# Substitutions in a nanobody against a Eubacteriales tail protein

Target, a tail protein from Eubacteriales (possibly a single domain of it): MDTNYRGYLMKVSDYVVSGKFFQEYKSTPNRQSDLNPWTDSTGLTHRNVLPHTRSTITFTTPPLYLEDKIELQRHFPKRTLVVIEYWNDETNDYASGNFYIPDVEFSVLMSYENTVLYRPITFELIEY

Starting nanobody, numbered sequentially along the chain like the target: DVQLVESGGGLVQPGGSLRLSCAYSGSLSNPYIMDWYRQAPGKERELVAGITTLRLFGADSTNYADSVKGRFTISRDSAKNTVYLQMNSLKPEDTAVYYCNALDKVGDDYEVYWGQGTQVTVSS

This is the structural model for those sequences.
């Protein structure tokens, strides 16, 4: 079966994010907003859809050891915009956009002398 | 009613090999992470090797302490509910009690289960 899929869900700049980092991966591609929607006296909704689209990607890692957490973390600098190429499920092709990296919570599950094991880490990425 | 039983420890000369086994039972039928850690007298516990099931892609991933990379290999036989640690080129510094643990997902969090340990002694 031939598709446009190239074997990865997302690439941040030149870094293909390994499948080892995904316990869960969700996207809402090409979201649009309504400007001043209203419902008339017949019950019909008038949405005034704005043309700008923006995608949202949310993923959760498995529990990660410190080495893997650092590898992932260096590609998601907080409070910056990064270029992400991702599989767009509405177009069935890759799309690229500028995504904002939010503050991320880190929760320690286990502490060892030589490493740390983190609970799953959640990234919610919102395209501008 | 989760039980982890380590075996395969013993006395070995430097440069020798041992294979540790960790058999798991009870309600723990497919743990998300199985790892080996070790603790020598007077030292903190040290992760040795871990094996993680990557459920989204259906494959296992392995992780090793720098001190054992290239010498130790972790593997899993899910049909036998057993995780193995193959230890080659053993050094006196590897002398410790070796423990396995298992992480299983319970609700929205992970529970950690510990084994009893098996002694590994590397000495001439």
């Amino acid at each position: 079966m031939d598709t446009n899929y190239r074997g990865y869900l997302m690439k941040v700049s030149d870094y293909v994010v390994s499948g080892k980092f995904f316990q869960e991966y969700k996207s809402t591609p090409n979201r649009q907003s309504d400007l001043n929607p209203w419902t008339d006296s017949t019950g019909l909704t008038h949405r005034n859809v704005l043309p700008h689209t923006r995608s949202t990607i949310t993923f959760t890692t498995p529990p990660l050891y410190l080495e893997d957490k650092i590898e992932l973390q260096r590609h998601f600098p907080k409070r910056t915009l990064v270029v992400i190429e991702y599989w767009n499920d509405e177009t069935n092709d890759y799309a690229s956009g500028n995504f904002y990296i939010p503050d991320v919570e880190f929760s320690v599950l286990m502490s060892y002398e030589n490493t740390v094991l983190y609970r799953p880490i959640t990234f919610e990425l919102i395209e501008y | 009613d989760v039980q982890l039983v380590e075996s395969g420890g013993g006395l070995v000369q430097p440069g020798g090999s041992l294979r540790l086994s960790c058999a798991y039972s009870g309600s723990l039928s497919n743990p998300y992470i199985m790892d080996w850690y070790r603790q020598a007298p007077g030292k903190e516990r040290e992760l040795v090797a871990g094996i993680t099931t990557l459920r989204l892609f259906g494959a296992d991933s392995t992780n090793y302490a720098d001190s054992v990379k290239g010498r130790f290999t972790i593997s899993r036989d899910s049909a036998k509910n057993t995780v193995y640690l193959q230890m080659n080129s053993l050094k006196p510094e590897d002398t410790a009690v070796y423990y396995c643990n298992a992480l299983d997902k319970v609700g929205d969090d992970y529970e950690v289960y510990w084994g009893q340990g098996t002694q590994v002694t590397v000495s001439s």

Every structure here, and every gain, loss or tie in binding, is a computational estimate rather than a measurement.

## Y110F

Following Y110F, the nanobody is predicted to bind the target far more weakly. Its Tyr110, in CDR3, hydrogen-bonds to target Gln23 and rests against Pro63 and Pro120. Phenylalanine keeps the ring and drops only the hydroxyl, yet the mutant cannot be placed reliably on the target. This suggests that the polar tip matters. The starting design remains the parent sequence.

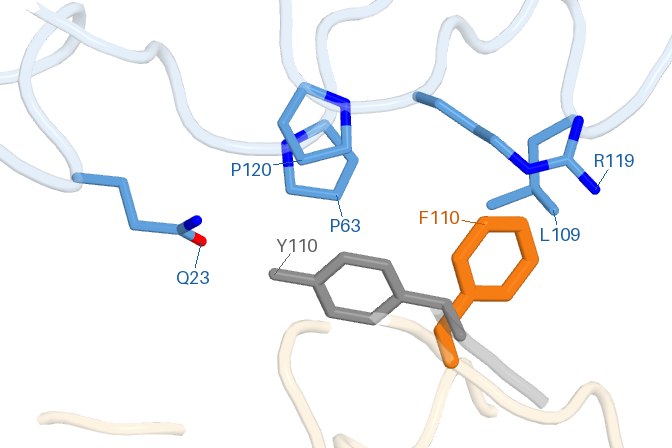
Y110F laid onto the parent's pose near target Gln23, Pro63 and Pro120, with the old side chain gray, the new one orange and target residues blue. Each close-up shows one of several predicted models, with close polar atoms joined by dashes; the text follows the consensus of the predictions, so the two can differ.

## Y110L

Y110L makes predicted binding much weaker. Leucine gives up both the hydroxyl and the flat ring that lies against the target's prolines, and again no dependable pose emerges. Hydrophobicity alone seems insufficient here, and the parent keeps Tyr110.

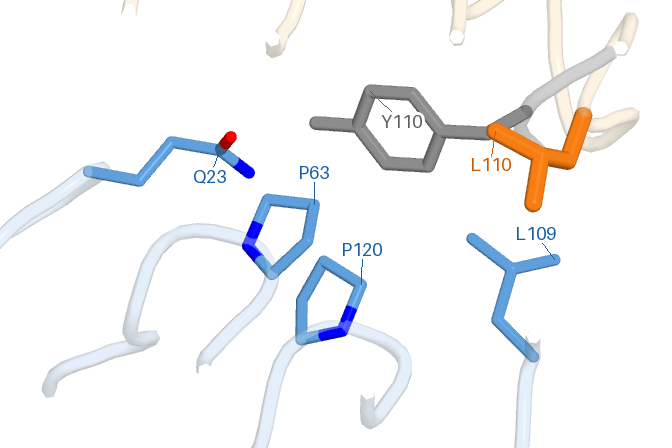
Y110L laid onto the parent's pose near target Gln23, Pro63, Leu109 and Pro120.

## T52Q

For the T52Q variant, the computed affinity improves. Thr52, in CDR2, has no lasting contact with the target, whereas glutamine hydrogen-bonds to the backbone of target Pro63. The longer side chain probably bridges a gap that threonine cannot. The binder's Leu54 also comes to rest on target Pro62. This mutant becomes the parent sequence.

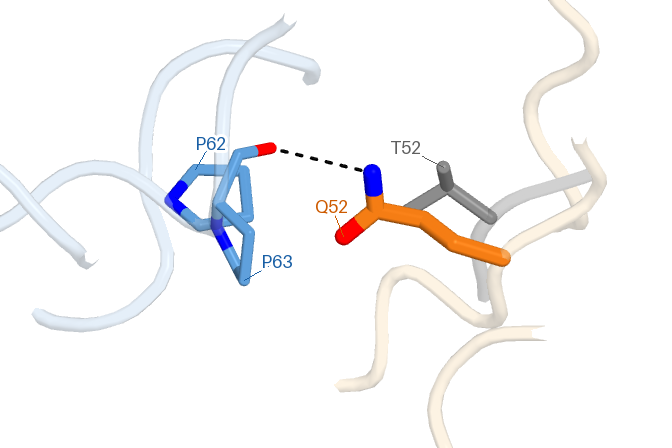
T52Q beside target Pro62 and Pro63.

## D109M

On this prediction, D109M would make binding weaker. Asp109, in CDR3, forms a salt bridge with target Arg119, while the uncharged methionine finds no stable partner. A new hydrogen bond from binder Asn63 to target Asp68 apparently does not make up for the lost charge pair. Asp109 stays.

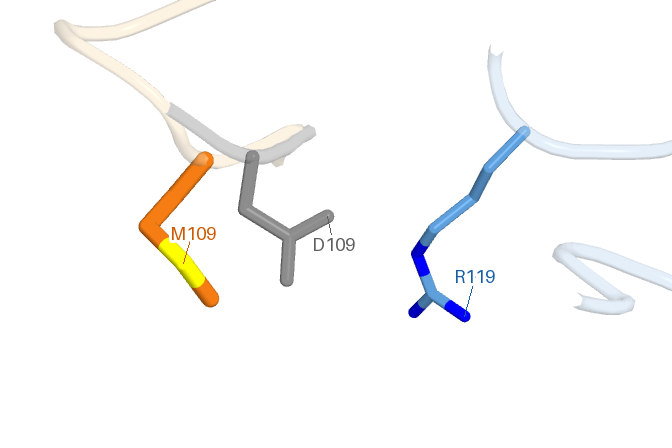
D109M beside target Arg119.

## L56M

Modelled binding to the target under L56M is improved. Both leucine and methionine at this CDR2 position lie against target Phe22, Gln23 and Glu24, so the contacts alone do not explain the gain. Methionine's unbranched, flexible chain may simply follow the surface more closely. L56M joins T52Q in the parent sequence.

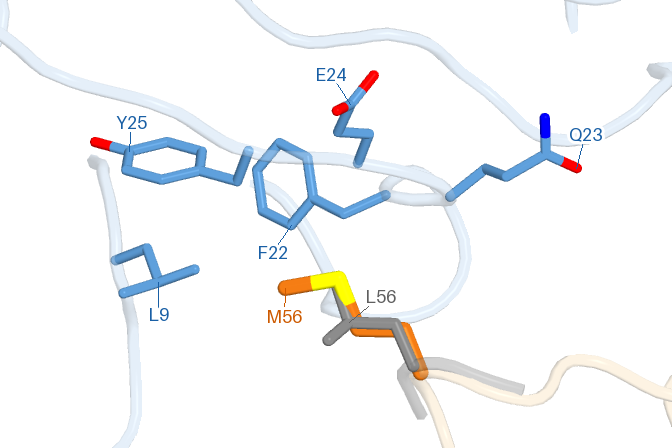
L56M among target Leu9, Phe22, Gln23, Glu24 and Tyr25.

## L103K

Following L103K, the nanobody is expected to bind more weakly. Leu103, in CDR3, touches target Leu109 and Met110. Lysine keeps those contacts, reaches Leu117 and hydrogen-bonds to Tyr112, while binder Lys69 gains a salt bridge with target Glu67. Added contacts evidently do not guarantee a better design. Placing a charge among nonpolar residues may carry a cost in this sequence, which retains Leu103.

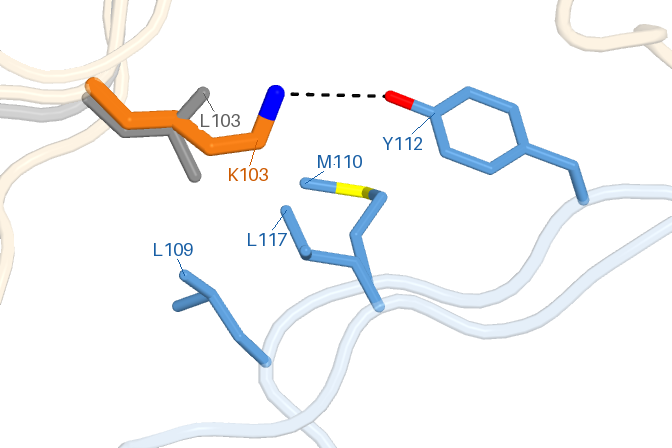
L103K among target Leu109, Met110, Tyr112 and Leu117.

## V112M

V112M makes computed binding weaker. Valine and methionine at this CDR3 position both sit against target Met110. Elsewhere, binder Arg45 picks up target Met110, and binder Leu103 picks up target Pro63. The contacts offer no clear reason for the decline, though the compact valine may fit better. The parent is unchanged.

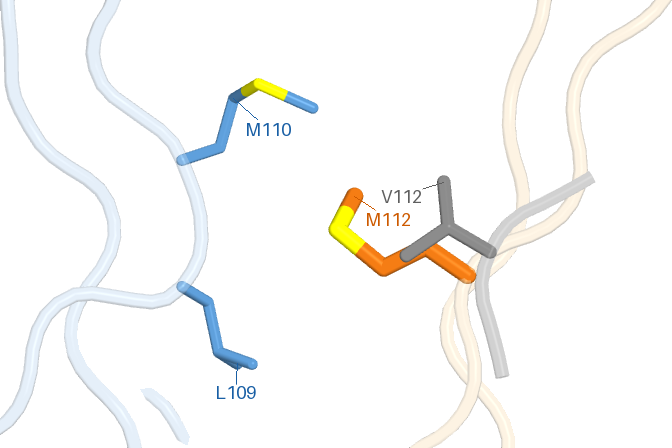
V112M beside target Leu109 and Met110.

## Q52G

For the Q52G variant, the predicted affinity declines sharply. Glycine cannot make the side-chain hydrogen bond to the backbone of target Pro63. Binder Phe57 also leaves target Lys20, although binder Leu103 gains contact with Pro63. The lost bond is the likely cause, perhaps compounded by a more flexible CDR2. Gln52 stays.

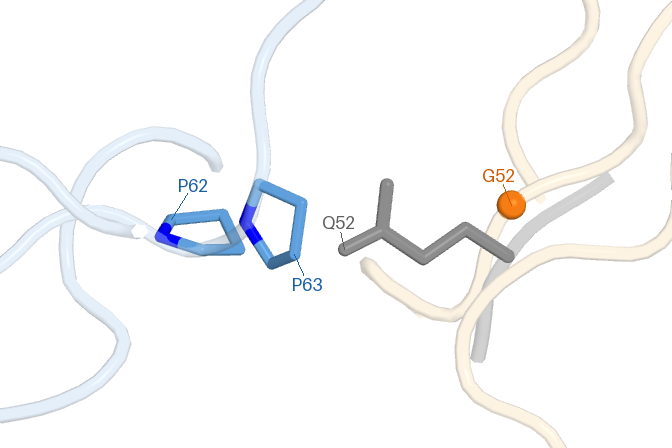
Q52G beside target Pro62 and Pro63.

## G50K

On this prediction, G50K would make binding far weaker. Gly50, in CDR2, only grazes target Tyr65, whereas lysine presses against it and forms a salt bridge with target Asp68.

The surrounding interface shifts, however. Binder Asp35 and Leu47 lose their contacts with target Tyr112, and binder Leu54 leaves target Pro62. New contacts from the binder's Tyr37, Phe57 and Leu103 do not compensate. A long side chain here probably crowds the region around the target's tyrosines, and the parent keeps glycine.

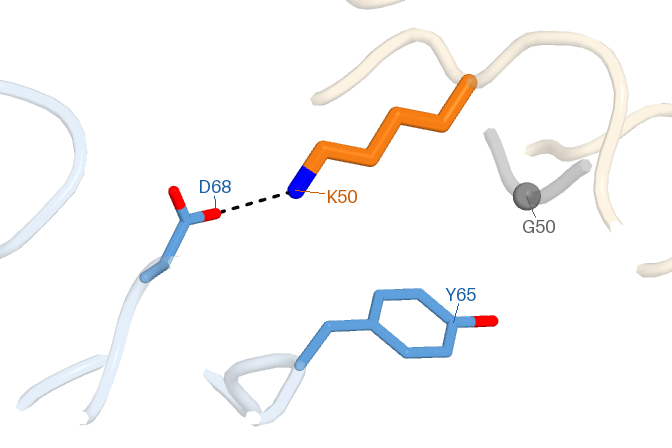
G50K beside target Tyr65 and Asp68.

## P31Y

Predicted binding to the target under P31Y is improved. Neither proline nor tyrosine at this CDR1 position touches the target consistently. Nearby, though, binder Asp35 now packs against target Tyr65 and Tyr112, its hydrogen-bond partners. Replacing the rigid proline may let the loop settle more favorably, an indirect effect. P31Y is carried into the parent sequence.

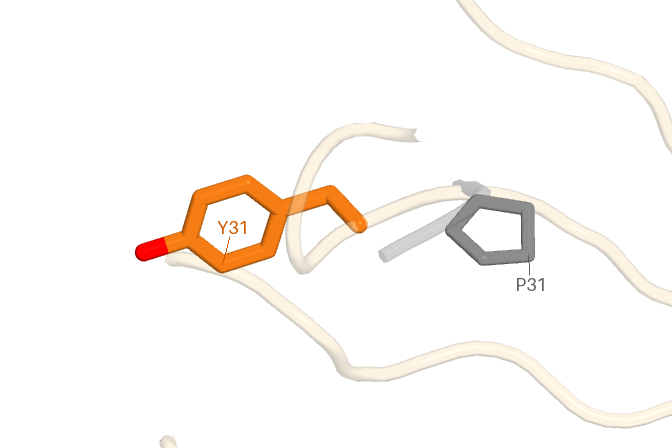
P31Y with the old binder laid onto the new pose and no target residue close enough to be drawn.

## F57L/L103K/K105Q

Following F57L/L103K/K105Q, the nanobody is predicted to bind more strongly. In CDR2, Leu57 meets target Gly19 and Lys20 just as phenylalanine does. In CDR3, Lys103 lies against target Leu109, Met110 and Leu117, as leucine does in the current parent. Position 105 has no regular target contact as either lysine or glutamine.

These unchanged contacts leave the gain unexplained, and this mutant cannot assign it to any one substitution. L103K, unfavorable alone in an earlier parent, is at least tolerated in this company. All three substitutions enter the parent sequence.

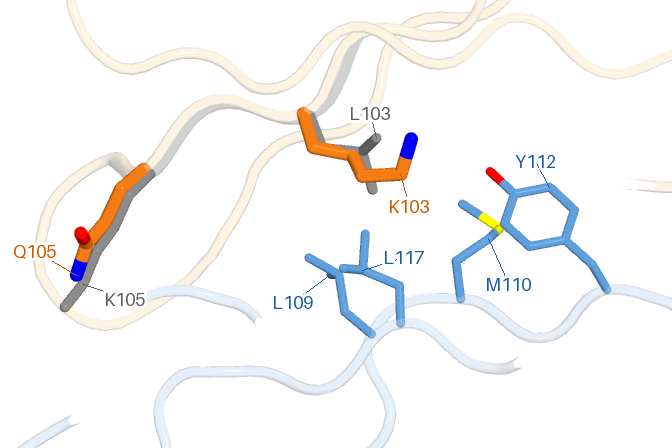
L103K and K105Q with target Leu109, Met110, Tyr112 and Leu117.

## M56Q

M56Q makes modelled binding much weaker. In this parent, Met56 lies against target Phe22, Glu24 and Tyr25; with glutamine, no trustworthy pose is found. The side chains are similar in length, so polarity is the likely problem: an amide suits this partly aromatic patch less well than methionine or leucine. Met56 is retained.

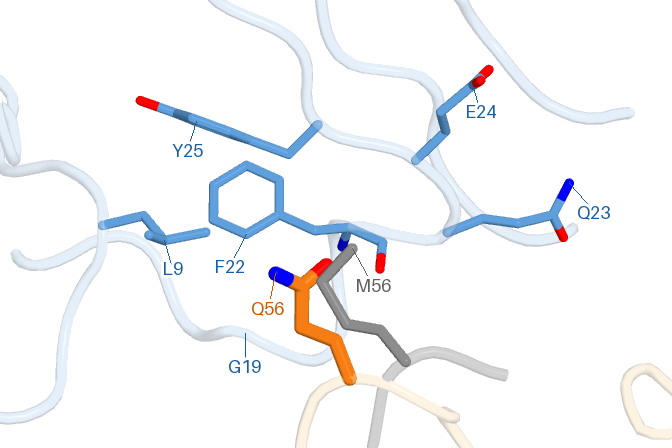
M56Q near target Phe22, Gln23, Glu24 and Tyr25.

## R55G/D109V/Y110H

For the R55G/D109V/Y110H variant, the computed affinity falls steeply, and the pose becomes uncertain. In the parent, Arg55 of CDR2 rests on target Gln23, and Asp109 pairs with target Arg119. Tyr110 now packs against target Pro63, Leu109, Arg119 and Pro120, without its earlier hydrogen bond to Gln23.

The single substitutions at binder positions 109 and 110 make both plausible contributors, but the loss cannot be divided among the three changes. None is carried forward.

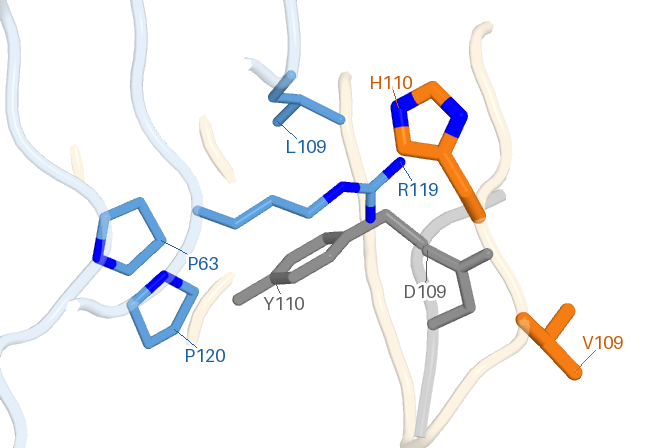
Y110H and D109V with target Pro63, Leu109, Arg119 and Pro120.

## D35E

On this prediction, D35E would make binding far weaker. Glutamate at this CDR1 position still hydrogen-bonds to target Tyr65 and Tyr112, but lacks aspartate's close packing against them. In the framework, binder Glu44 leaves target Glu113, and binder Arg45 loses both its contact with target Tyr112 and its hydrogen bond to the Ser111 backbone.

Binder Tyr31 and Tyr37 gain hydrogen bonds to target Gln23 and Tyr112, respectively, without rescuing the mutant. The extra methylene probably pushes the framework out of position. Asp35 stays.

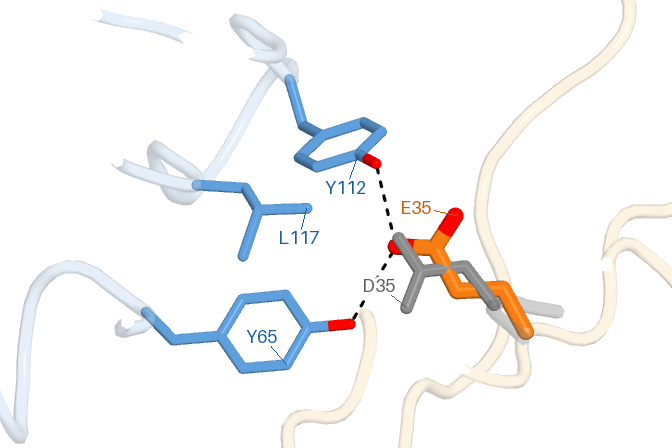
D35E among target Tyr65, Tyr112 and Leu117.

## K103L

Computed binding to the target under K103L is roughly preserved. The restored leucine keeps target Leu109 and Met110, while both it and binder Ile33 are out of contact with target Leu117. Lysine thus brings no clear advantage here, suggesting that the gain from F57L/L103K/K105Q owes more to F57L, K105Q or both. The parent keeps Lys103.

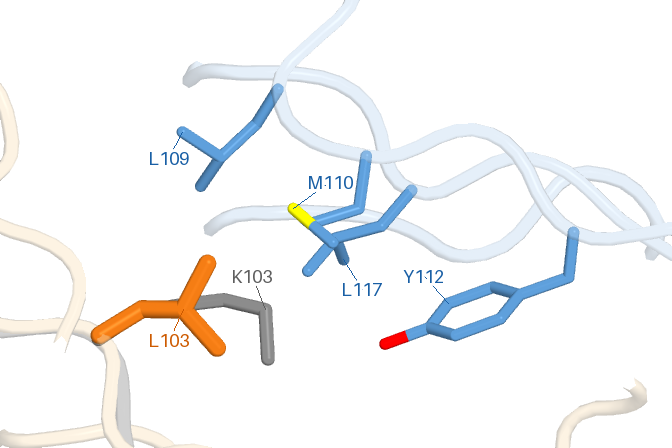
K103L among target Leu109, Met110, Tyr112 and Leu117.

## What the target wants from a binder

The best design carries P31Y/T52Q/L56M/F57L/L103K/K105Q. It has a confidently modelled interface and is predicted to bind far more strongly than the starting nanobody.

Final sequence: DVQLVESGGGLVQPGGSLRLSCAYSGSLSNYYIMDWYRQAPGKERELVAGIQTLRMLGADSTNYADSVKGRFTISRDSAKNTVYLQMNSLKPEDTAVYYCNAKDQVGDDYEVYWGQGTQVTVSS

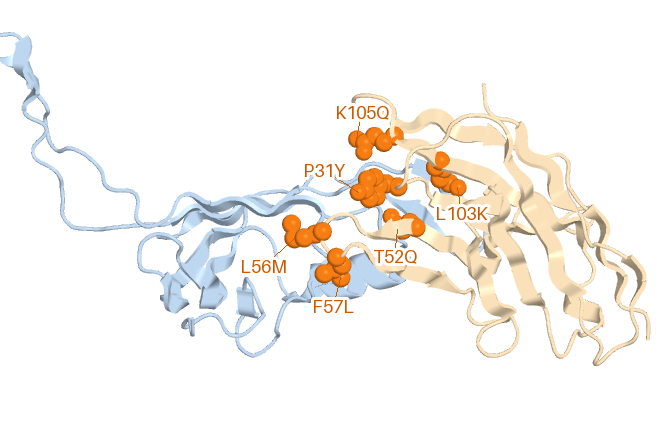
The whole final complex, with the target pale blue, the binder pale orange and side chains that differ from the start as orange spheres.

The predictions favor a short acidic residue, Asp35, against target Tyr65 and Tyr112, with glycine leaving room at binder position 50. Alongside, framework residues 44 to 47 meet target residues 111 to 115, partly through backbone hydrogen bonds; these framework positions are untested by substitution.

In CDR2, the predictions favor glutamine at 52 to reach the target's Pro63 backbone, and flexible, nonpolar methionine at 56 against target Phe22 and Tyr25. In CDR3, they favor acidic Asp109 opposite target Arg119, tyrosine at 110 against the target's prolines, and valine over methionine at 112. Binder position 103 accepts leucine or, depending on the surrounding sequence, lysine. Tyr31 appears to help indirectly.

The changes to avoid, on these predictions, are lengthening Asp35, filling position 50 with lysine, stripping the side chain from 52, making 56 polar, neutralizing Asp109 and replacing Tyr110. A new hydrogen bond or salt bridge seems worthwhile only when the existing fit around it survives.